# Shaping a nanobody against a Telluribacter peroxiredoxin

The target is a peroxiredoxin family protein from Telluribacter. The site is made mostly of loops, with a short stretch of helix, and mixes methionines and aromatic rings with polar side chains.

Target sequence: MVKSLLLALIWIKAISISSAQDQSPRRIPANPFTVGTEAPSLVFNTIDGRTISLDHMKGEVIVLNFWNIGSKGREMERENMNKMSEKLKGQGVRFVAITMNGGEQLKYWLNKYPVKYEVLEKVDFMNYTGPNLFSFTCMPTTIVIDRDGRIRYNRCGAIASKEETTEFVELLSVK

The binder is a nanobody (VHH) of 113 residues, starting from this sequence: QVQLQESGGGLVQAGGSLRLSCAASGNKYDFNAMGWYRQAPGKEREFVAAIFLNDFALYADSVKGRFTISRDNAKNTVYLQMNSLKPEDTAVYYCASGPNPYWGQGTQVTVSS

All structures and outcomes here are computed predictions, and none comes from an experiment. Numbering runs sequentially along each chain rather than following an antibody scheme, and substitutions are always in the binder.

At the start, the binder's CDR2 loop meets the target around Asn68, Met100 and Gln105, while CDR3 lies against target Met126, Tyr128, Phe136 and Met139. CDR1 also reaches Met139, and the binder's framework contributes Tyr37, Phe47 and Trp103. Each variant is built on, and compared with, the best design so far, called the working design.

## The three CDR loops

Problem: What does Phe52→Trp/Ser97→Asn do, enlarging one side chain in CDR2 and another in CDR3?

Solution: The pair is expected to hurt badly. Binder Phe52 rests against target Asn68, Met100 and Asn101, while Ser97 only grazes target Met126. The variant has no reliable modelled pose. Crowding is plausible, but either substitution could be responsible.

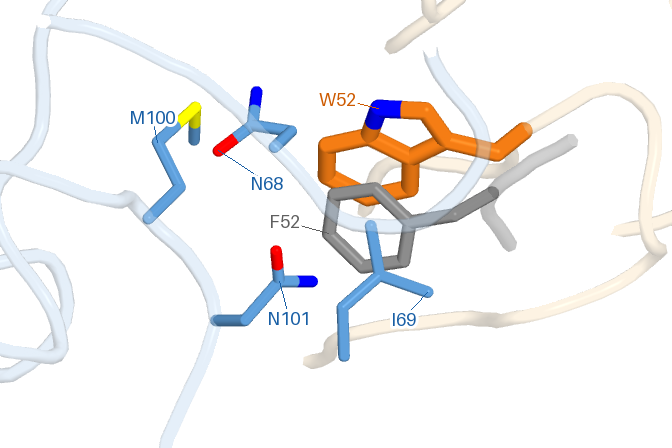
Phe52→Trp beside target Asn68, Ile69, Met100 and Asn101, with the old side chain gray, the new one orange and target residues blue. Dashes in these pictures mark polar contacts in a single prediction; only those that persist from model to model count as bonds in the text.

Problem: How does Asn32→Asp/Phe52→Met fare?

Solution: It is expected to hurt severely. Binder Asn32, in CDR1, brushes target Met139 with a neutral amide. Aspartate puts a charge there, while methionine replaces the flat ring at 52 with a flexible chain. No dependable pose remains to help separate these effects.

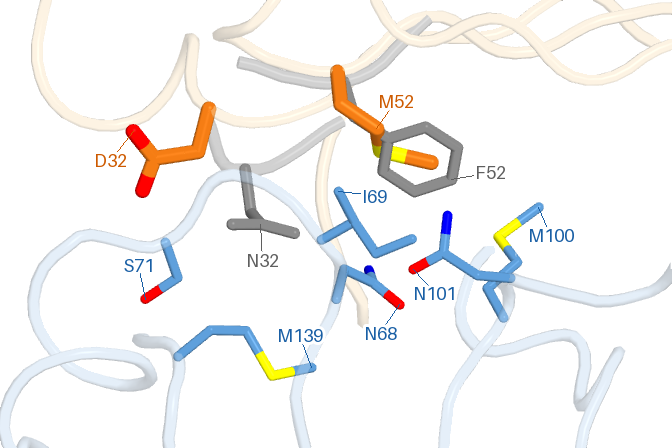
Asn32→Asp/Phe52→Met laid onto the earlier pose, near target Asn68, Met100 and Met139.

Problem: What about Asn32→Gly alone, removing that side chain?

Solution: Little change is expected, and the working design stays. Glycine only skims target Asn68 and Met139. Elsewhere, binder Asn54 gains contact with target Ile69, and the backbone of binder Pro99 hydrogen-bonds to target Tyr128, perhaps offsetting the lost packing.

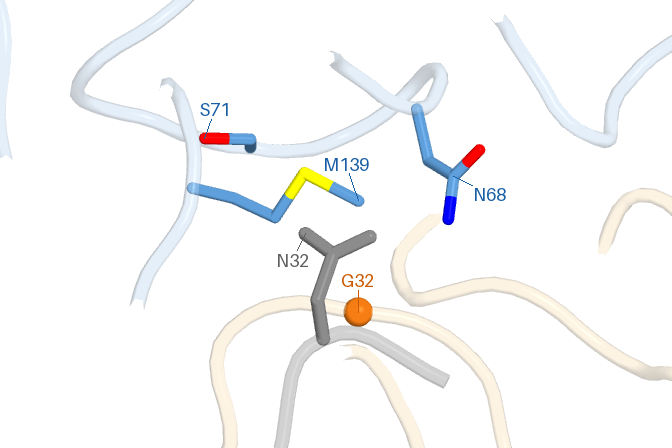
Asn32→Gly with target Asn68, Ser71 and Met139.

Problem: Phe56→Ile/Gly98→Tyr removes a ring from CDR2 and adds one to CDR3. What follows?

Solution: This is expected to help, and both substitutions enter the working design. Binder Gly98 scarcely reaches target Met126, whereas tyrosine lies against Phe125, Met126 and Met139, nonpolar partners well suited to a ring. Binder Ile56 keeps target Ile69 and Gln105 but gives up Trp109. The pose shifts, and binder Pro101 leaves target Met126. Covering the nonpolar patch is an attractive explanation, though this variant cannot divide the credit.

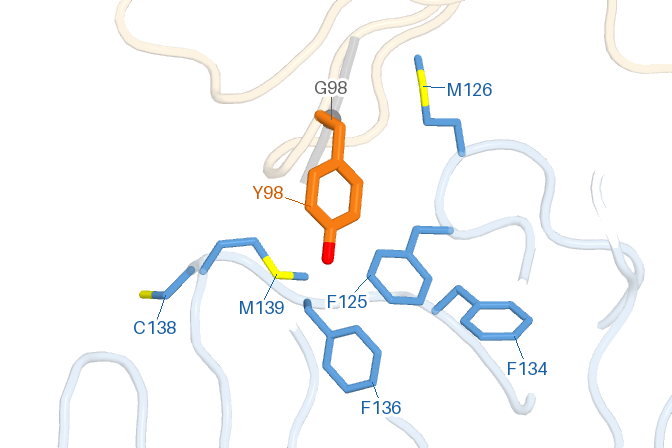
Gly98→Tyr near target Phe125, Met126 and Met139, with the old binder laid onto the new pose.

Problem: What happens with Leu58→Arg in CDR2?

Solution: Arginine is expected to hurt greatly. Binder Leu58 makes a hydrophobic contact with target Met100, and the variant cannot be placed with confidence. A long, charged side chain probably suits that surface poorly.

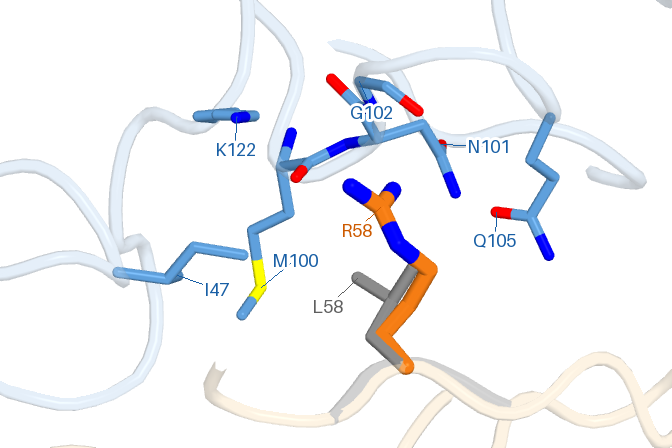
Leu58→Arg laid onto the earlier pose, near target Ile47, Met100 and Asn101.

Problem: And the same residue in CDR3, as Tyr98→Arg?

Solution: This too is expected to hurt badly. The ring that covers target Phe125, Met126 and Met139 is gone, and no convincing pose emerges. Arginine is also large, so the patch seems to need nonpolar or aromatic character as well as bulk.

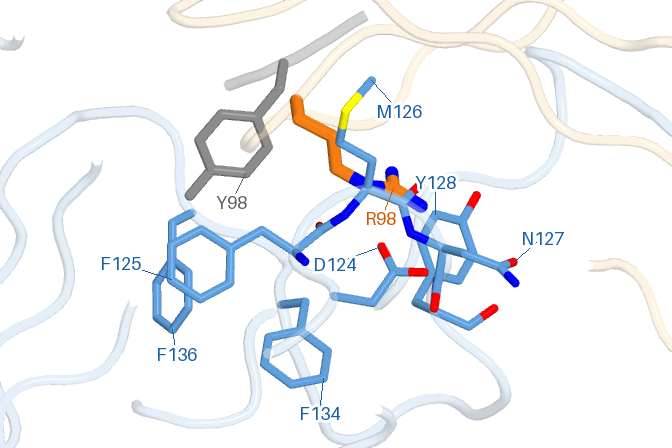
Tyr98→Arg laid onto the earlier pose, near target Phe125, Met126 and Phe134.

## CDR2 and its surroundings

Problem: Asp55→Glu lengthens an acidic CDR2 side chain by one carbon. What is the effect?

Solution: It is expected to help, and Glu55 joins the working design. Neither residue holds a steady contact with the target. The pose shifts, with binder Tyr98 gaining target Phe134 and binder Asn32 losing target Met139. The benefit may be indirect, since contacts at 55 do not explain it.

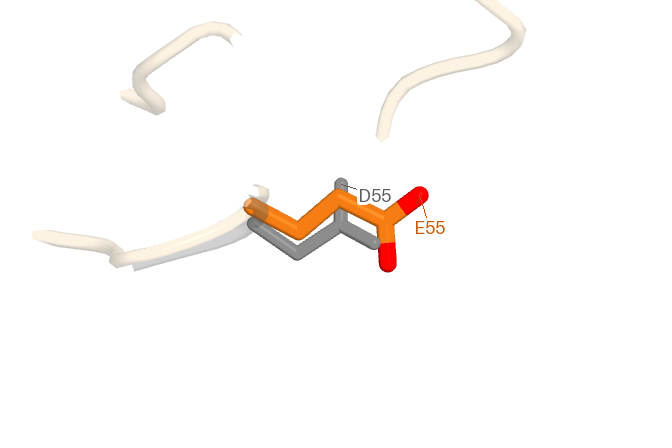
Asp55→Glu, with no target residue close enough to be drawn.

Problem: How does Phe31→Tyr/Phe52→Ser compare?

Solution: Together they are expected to hurt severely. Binder Phe31, in CDR1, has no lasting target contact, while serine at 52 removes the ring facing target Asn68, Met100 and Asn101. That loss is the likelier cause, but the pair yields no trustworthy pose and isolates neither change.

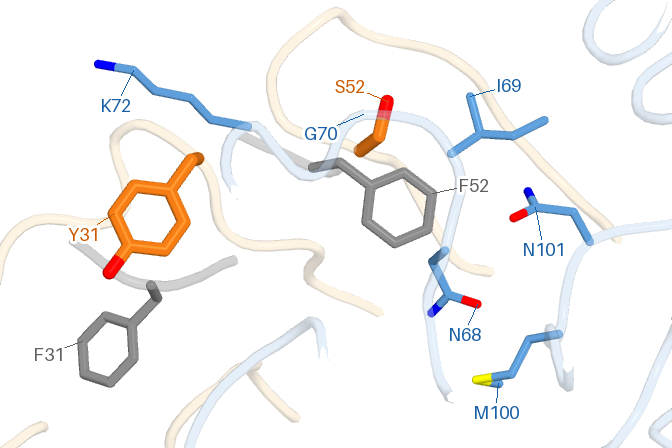
Phe31→Tyr/Phe52→Ser with target Asn68, Lys72, Met100 and Asn101.

Problem: What does the polar but uncharged Leu58→Gln do?

Solution: Glutamine is expected to hurt a great deal. Binder Leu58 now lies against target Met100 and Asn101. Glutamine instead meets target Ile47 and hydrogen-bonds to the backbone of Gly102. In the shifted pose, binder Trp103 gains target Met126, but Tyr98 loses target Phe134. The hydrogen bonds from binder Asn54 and Ala57 to target Ile69 and Gln105 also disappear. The new bond apparently cannot repay the disruption.

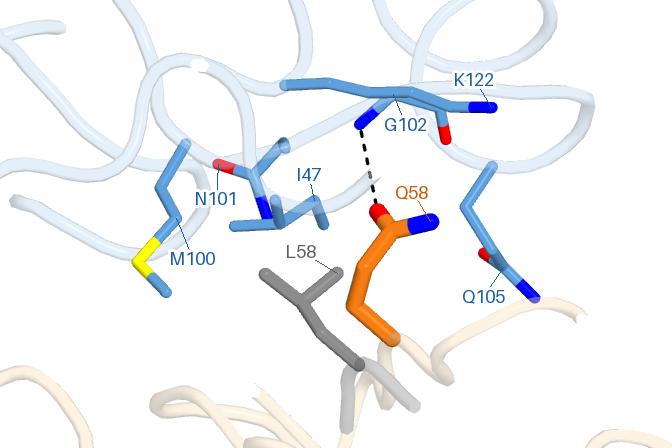
Leu58→Gln with target Ile47, Met100, Asn101 and Gly102.

## The edge of CDR3

Problem: What comes of Tyr102→Arg?

Solution: It is expected to hurt substantially. Binder Tyr102 has no stable partner on the target. Arginine reaches target Ile28, but binder Tyr98 loses target Phe134. Tyr102 may support the loop's shape, although the contacts hardly account for so large an effect.

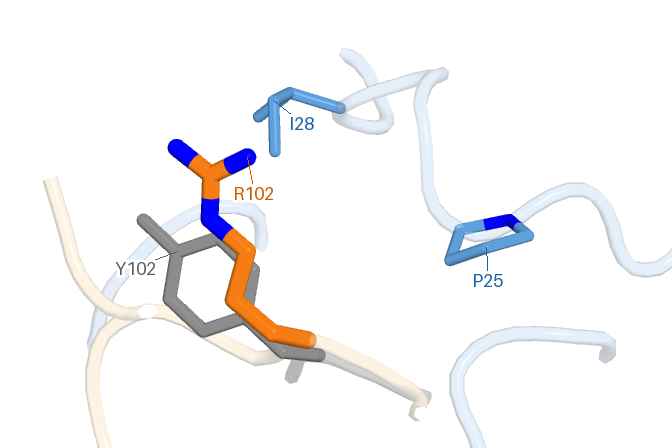
Tyr102→Arg with target Pro25 and Ile28.

## CDR2 against target Ile69 and Met100

Problem: How does Ile56→Phe, restoring the starting residue, turn out?

Solution: The reversal is expected to hurt. Binder Ile56 now touches only target Ile69, while phenylalanine also reaches Gln105 and Trp109. The pose shifts, and binder Tyr102 meets target Ile28. Isoleucine is thus favored in this background despite touching less, possibly because the ring changes how the whole binder sits.

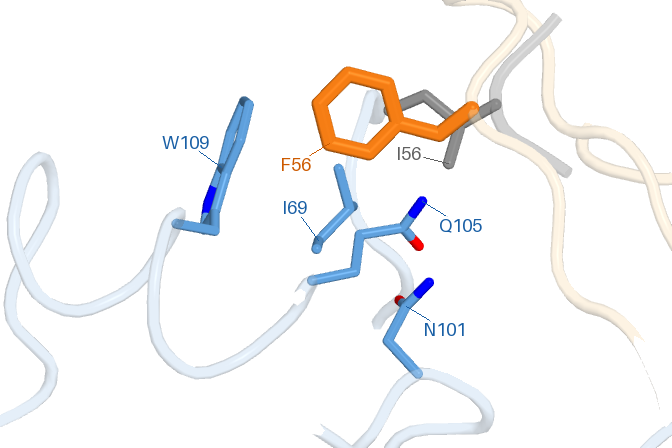
Ile56→Phe with target Ile69, Gln105 and Trp109.

Problem: What does Phe52→Ser do by itself?

Solution: Serine alone is expected to hurt badly. It is too small to replace the ring's packing against target Asn68, Met100 and Asn101, and no reliable pose is found. This substitution could therefore account for the earlier result with Phe31→Tyr.

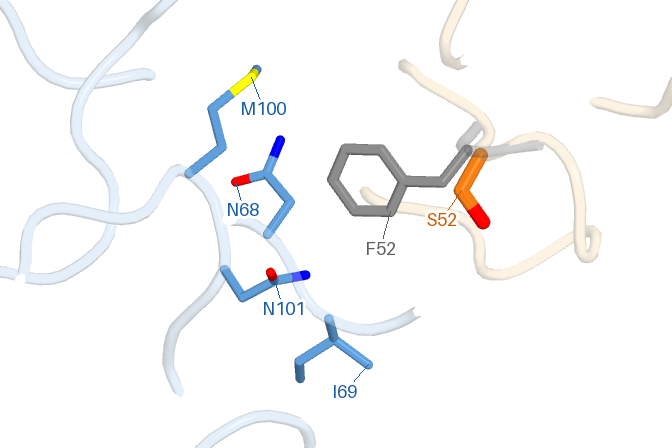
Phe52→Ser with target Asn68, Ile69, Met100 and Asn101.

Problem: Where does Ile56→Leu/Leu58→Glu lead?

Solution: This combination is expected to hurt greatly. Binder Leu56 keeps the contact with target Ile69. Glu58 retains target Asn101 and hydrogen-bonds to the Gly102 backbone, but leaves Met100. Binder Asn54 loses its bond to target Ile69, and Tyr98 loses target Phe134. The resemblance to Leu58→Gln points toward position 58, without clearing Leu56.

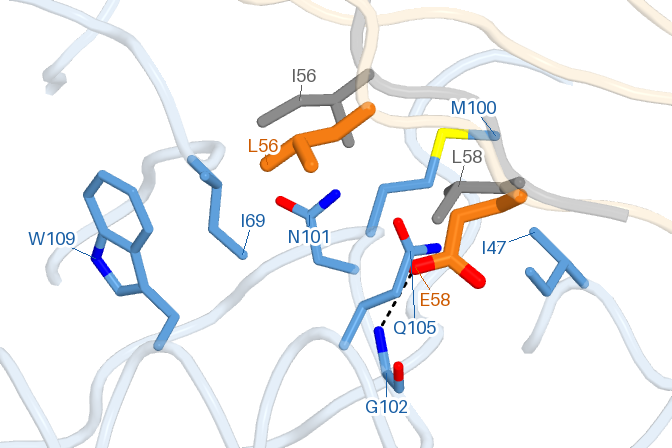
Ile56→Leu/Leu58→Glu with target Ile69, Met100, Asn101 and Gly102.

## Across CDR2 and CDR3

Problem: Asn54→Leu/Tyr98→Phe removes a polar group from each loop. What is the result?

Solution: It is expected to hurt. Binder Leu54 touches target Gly70, but its side chain cannot make asparagine's hydrogen bond to the Ile69 backbone. Binder Phe98 keeps target Phe125, Met126 and Met139, trading Phe134 for Phe136. As the pose shifts, binder Leu53, Pro99 and Trp103 gain target Gly70, Cys138 and Arg26 respectively, while Leu58 loses target Asn101. The lost amide, the lost hydroxyl or both may outweigh the added packing.

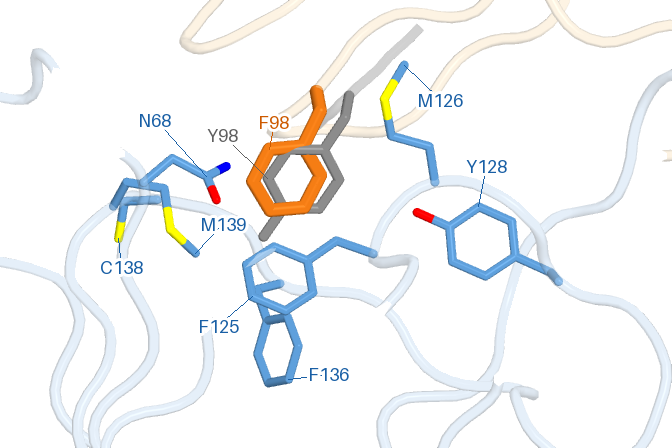
Tyr98→Phe with target Phe125, Met126, Phe136 and Met139.

Problem: What if Ala50→Ile/Tyr98→Ala adds bulk to CDR2 and trims CDR3?

Solution: The exchange is expected to hurt severely. Binder Ala50 lightly touches target Met100 and Met126, so isoleucine may crowd them. Alanine at 98 cannot span target Phe125, Met126, Phe134 and Met139. Without a credible pose, both explanations stay open.

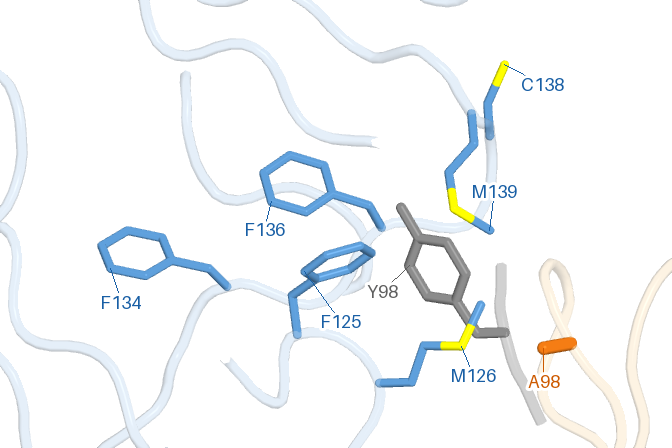
Tyr98→Ala with target Phe125, Met126, Phe134 and Met139.

Problem: How does CDR3 respond to Ser97→Asp?

Solution: Aspartate is expected to hurt badly. Binder Ser97 only just reaches target Met126, yet replacing it leaves no dependable pose. The position may have little room, or may bury the new charge. Limited room would also fit the earlier variant containing Ser97→Asn.

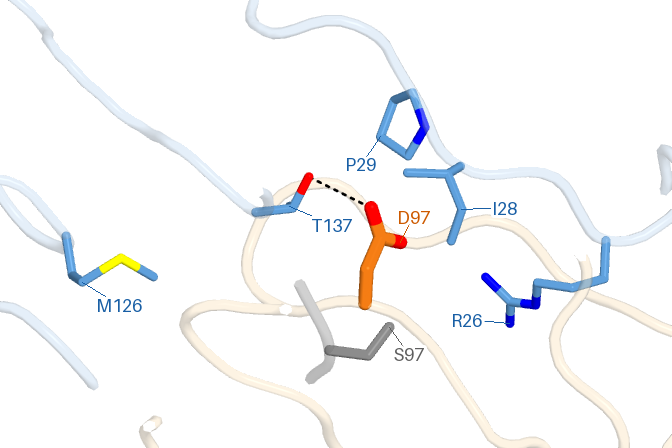
Ser97→Asp with target Arg26, Ile28, Met126 and Thr137.

Problem: Phe52→Tyr adds a hydroxyl to the ring. What does that do?

Solution: Even this is expected to hurt greatly. Phenylalanine's fit against target Asn68, Met100 and Asn101 gives way to an uncertain placement. A snug site with no room or partner for the hydroxyl would explain it, and would agree with the other substitutions at 52.

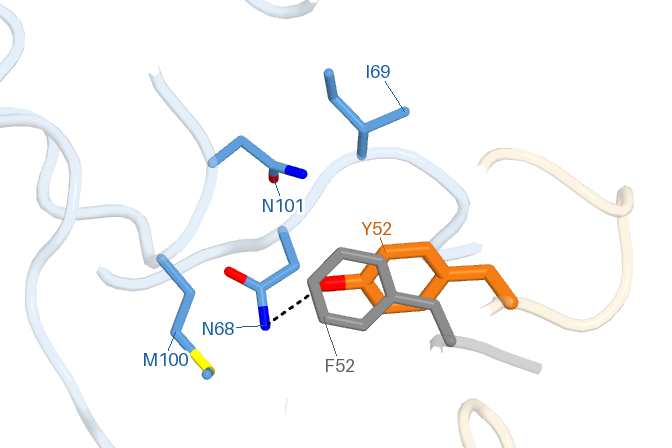
Phe52→Tyr with target Asn68, Ile69, Met100 and Asn101.

Problem: What is the effect of Ile56→Tyr/Pro99→Leu?

Solution: The pair is expected to hurt severely. Binder Ile56 sits against target Ile69, and Pro99 against target Thr137. Tyrosine brings a ring back to 56, while leucine removes proline's constraint on the CDR3 backbone. Either might matter, and the variant has no reliable pose to examine.

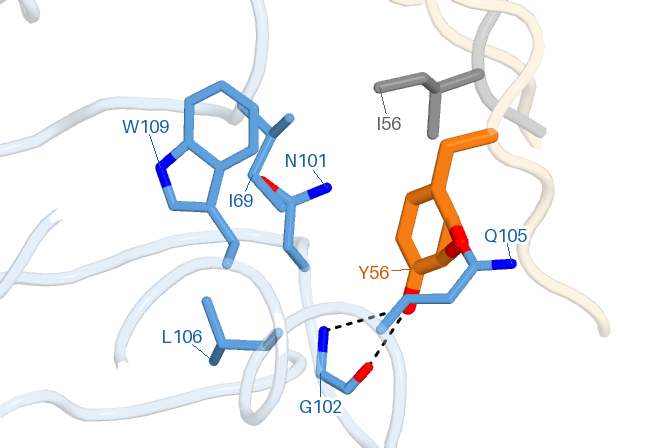
Ile56→Tyr with target Ile69, Gln105 and Trp109.

## The whole interface

The best design overall carries Asp55→Glu/Phe56→Ile/Gly98→Tyr. Together these substitutions are expected to help greatly relative to the start, and the interface is predicted with moderate confidence.

Final sequence: QVQLQESGGGLVQAGGSLRLSCAASGNKYDFNAMGWYRQAPGKEREFVAAIFLNEIALYADSVKGRFTISRDNAKNTVYLQMNSLKPEDTAVYYCASYPNPYWGQGTQVTVSS

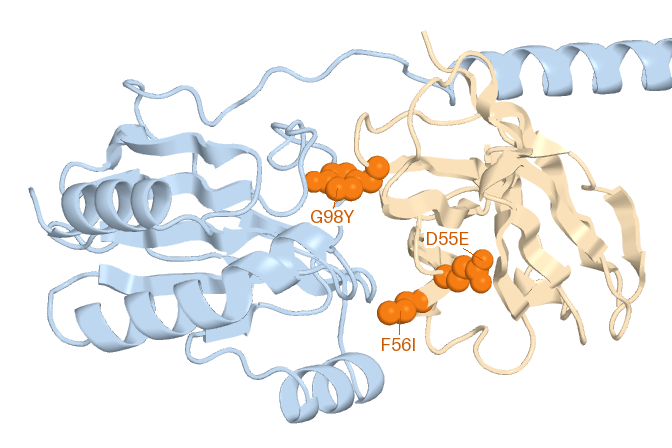
The final complex, with the target pale blue, the binder pale orange and side chains that differ from the start as orange spheres.

Around target Met100 and Asn101, the predictions favor closely fitted hydrophobic side chains: phenylalanine at binder position 52 and leucine at 58. Against target Ile69 they prefer isoleucine to phenylalanine at 56. Binder Asn54 hydrogen-bonds to the Ile69 backbone, and the backbone of Ala57 to target Gln105. Glutamate is favored over aspartate at 55, despite having no steady contact.

On the target's Phe125, Met126, Phe134 and Met139 patch, the predictions favor an aromatic ring at binder position 98, with tyrosine in the best design. Nearby, binder Ala96, Pro99 and Pro101 meet target Met126, Thr137 and Tyr128 respectively. The framework contacts remain untested: binder Tyr37 hydrogen-bonds to target Asp124, Phe47 rests on target Ile47 and Met100, and Trp103 on target Asn127.

The predictions argue against replacing binder Phe52, putting polar or charged residues at 58, and introducing aspartate at 97 or arginine at 98 or 102. They favor keeping CDR2 and CDR3 seated together over adding a contact that disturbs either loop.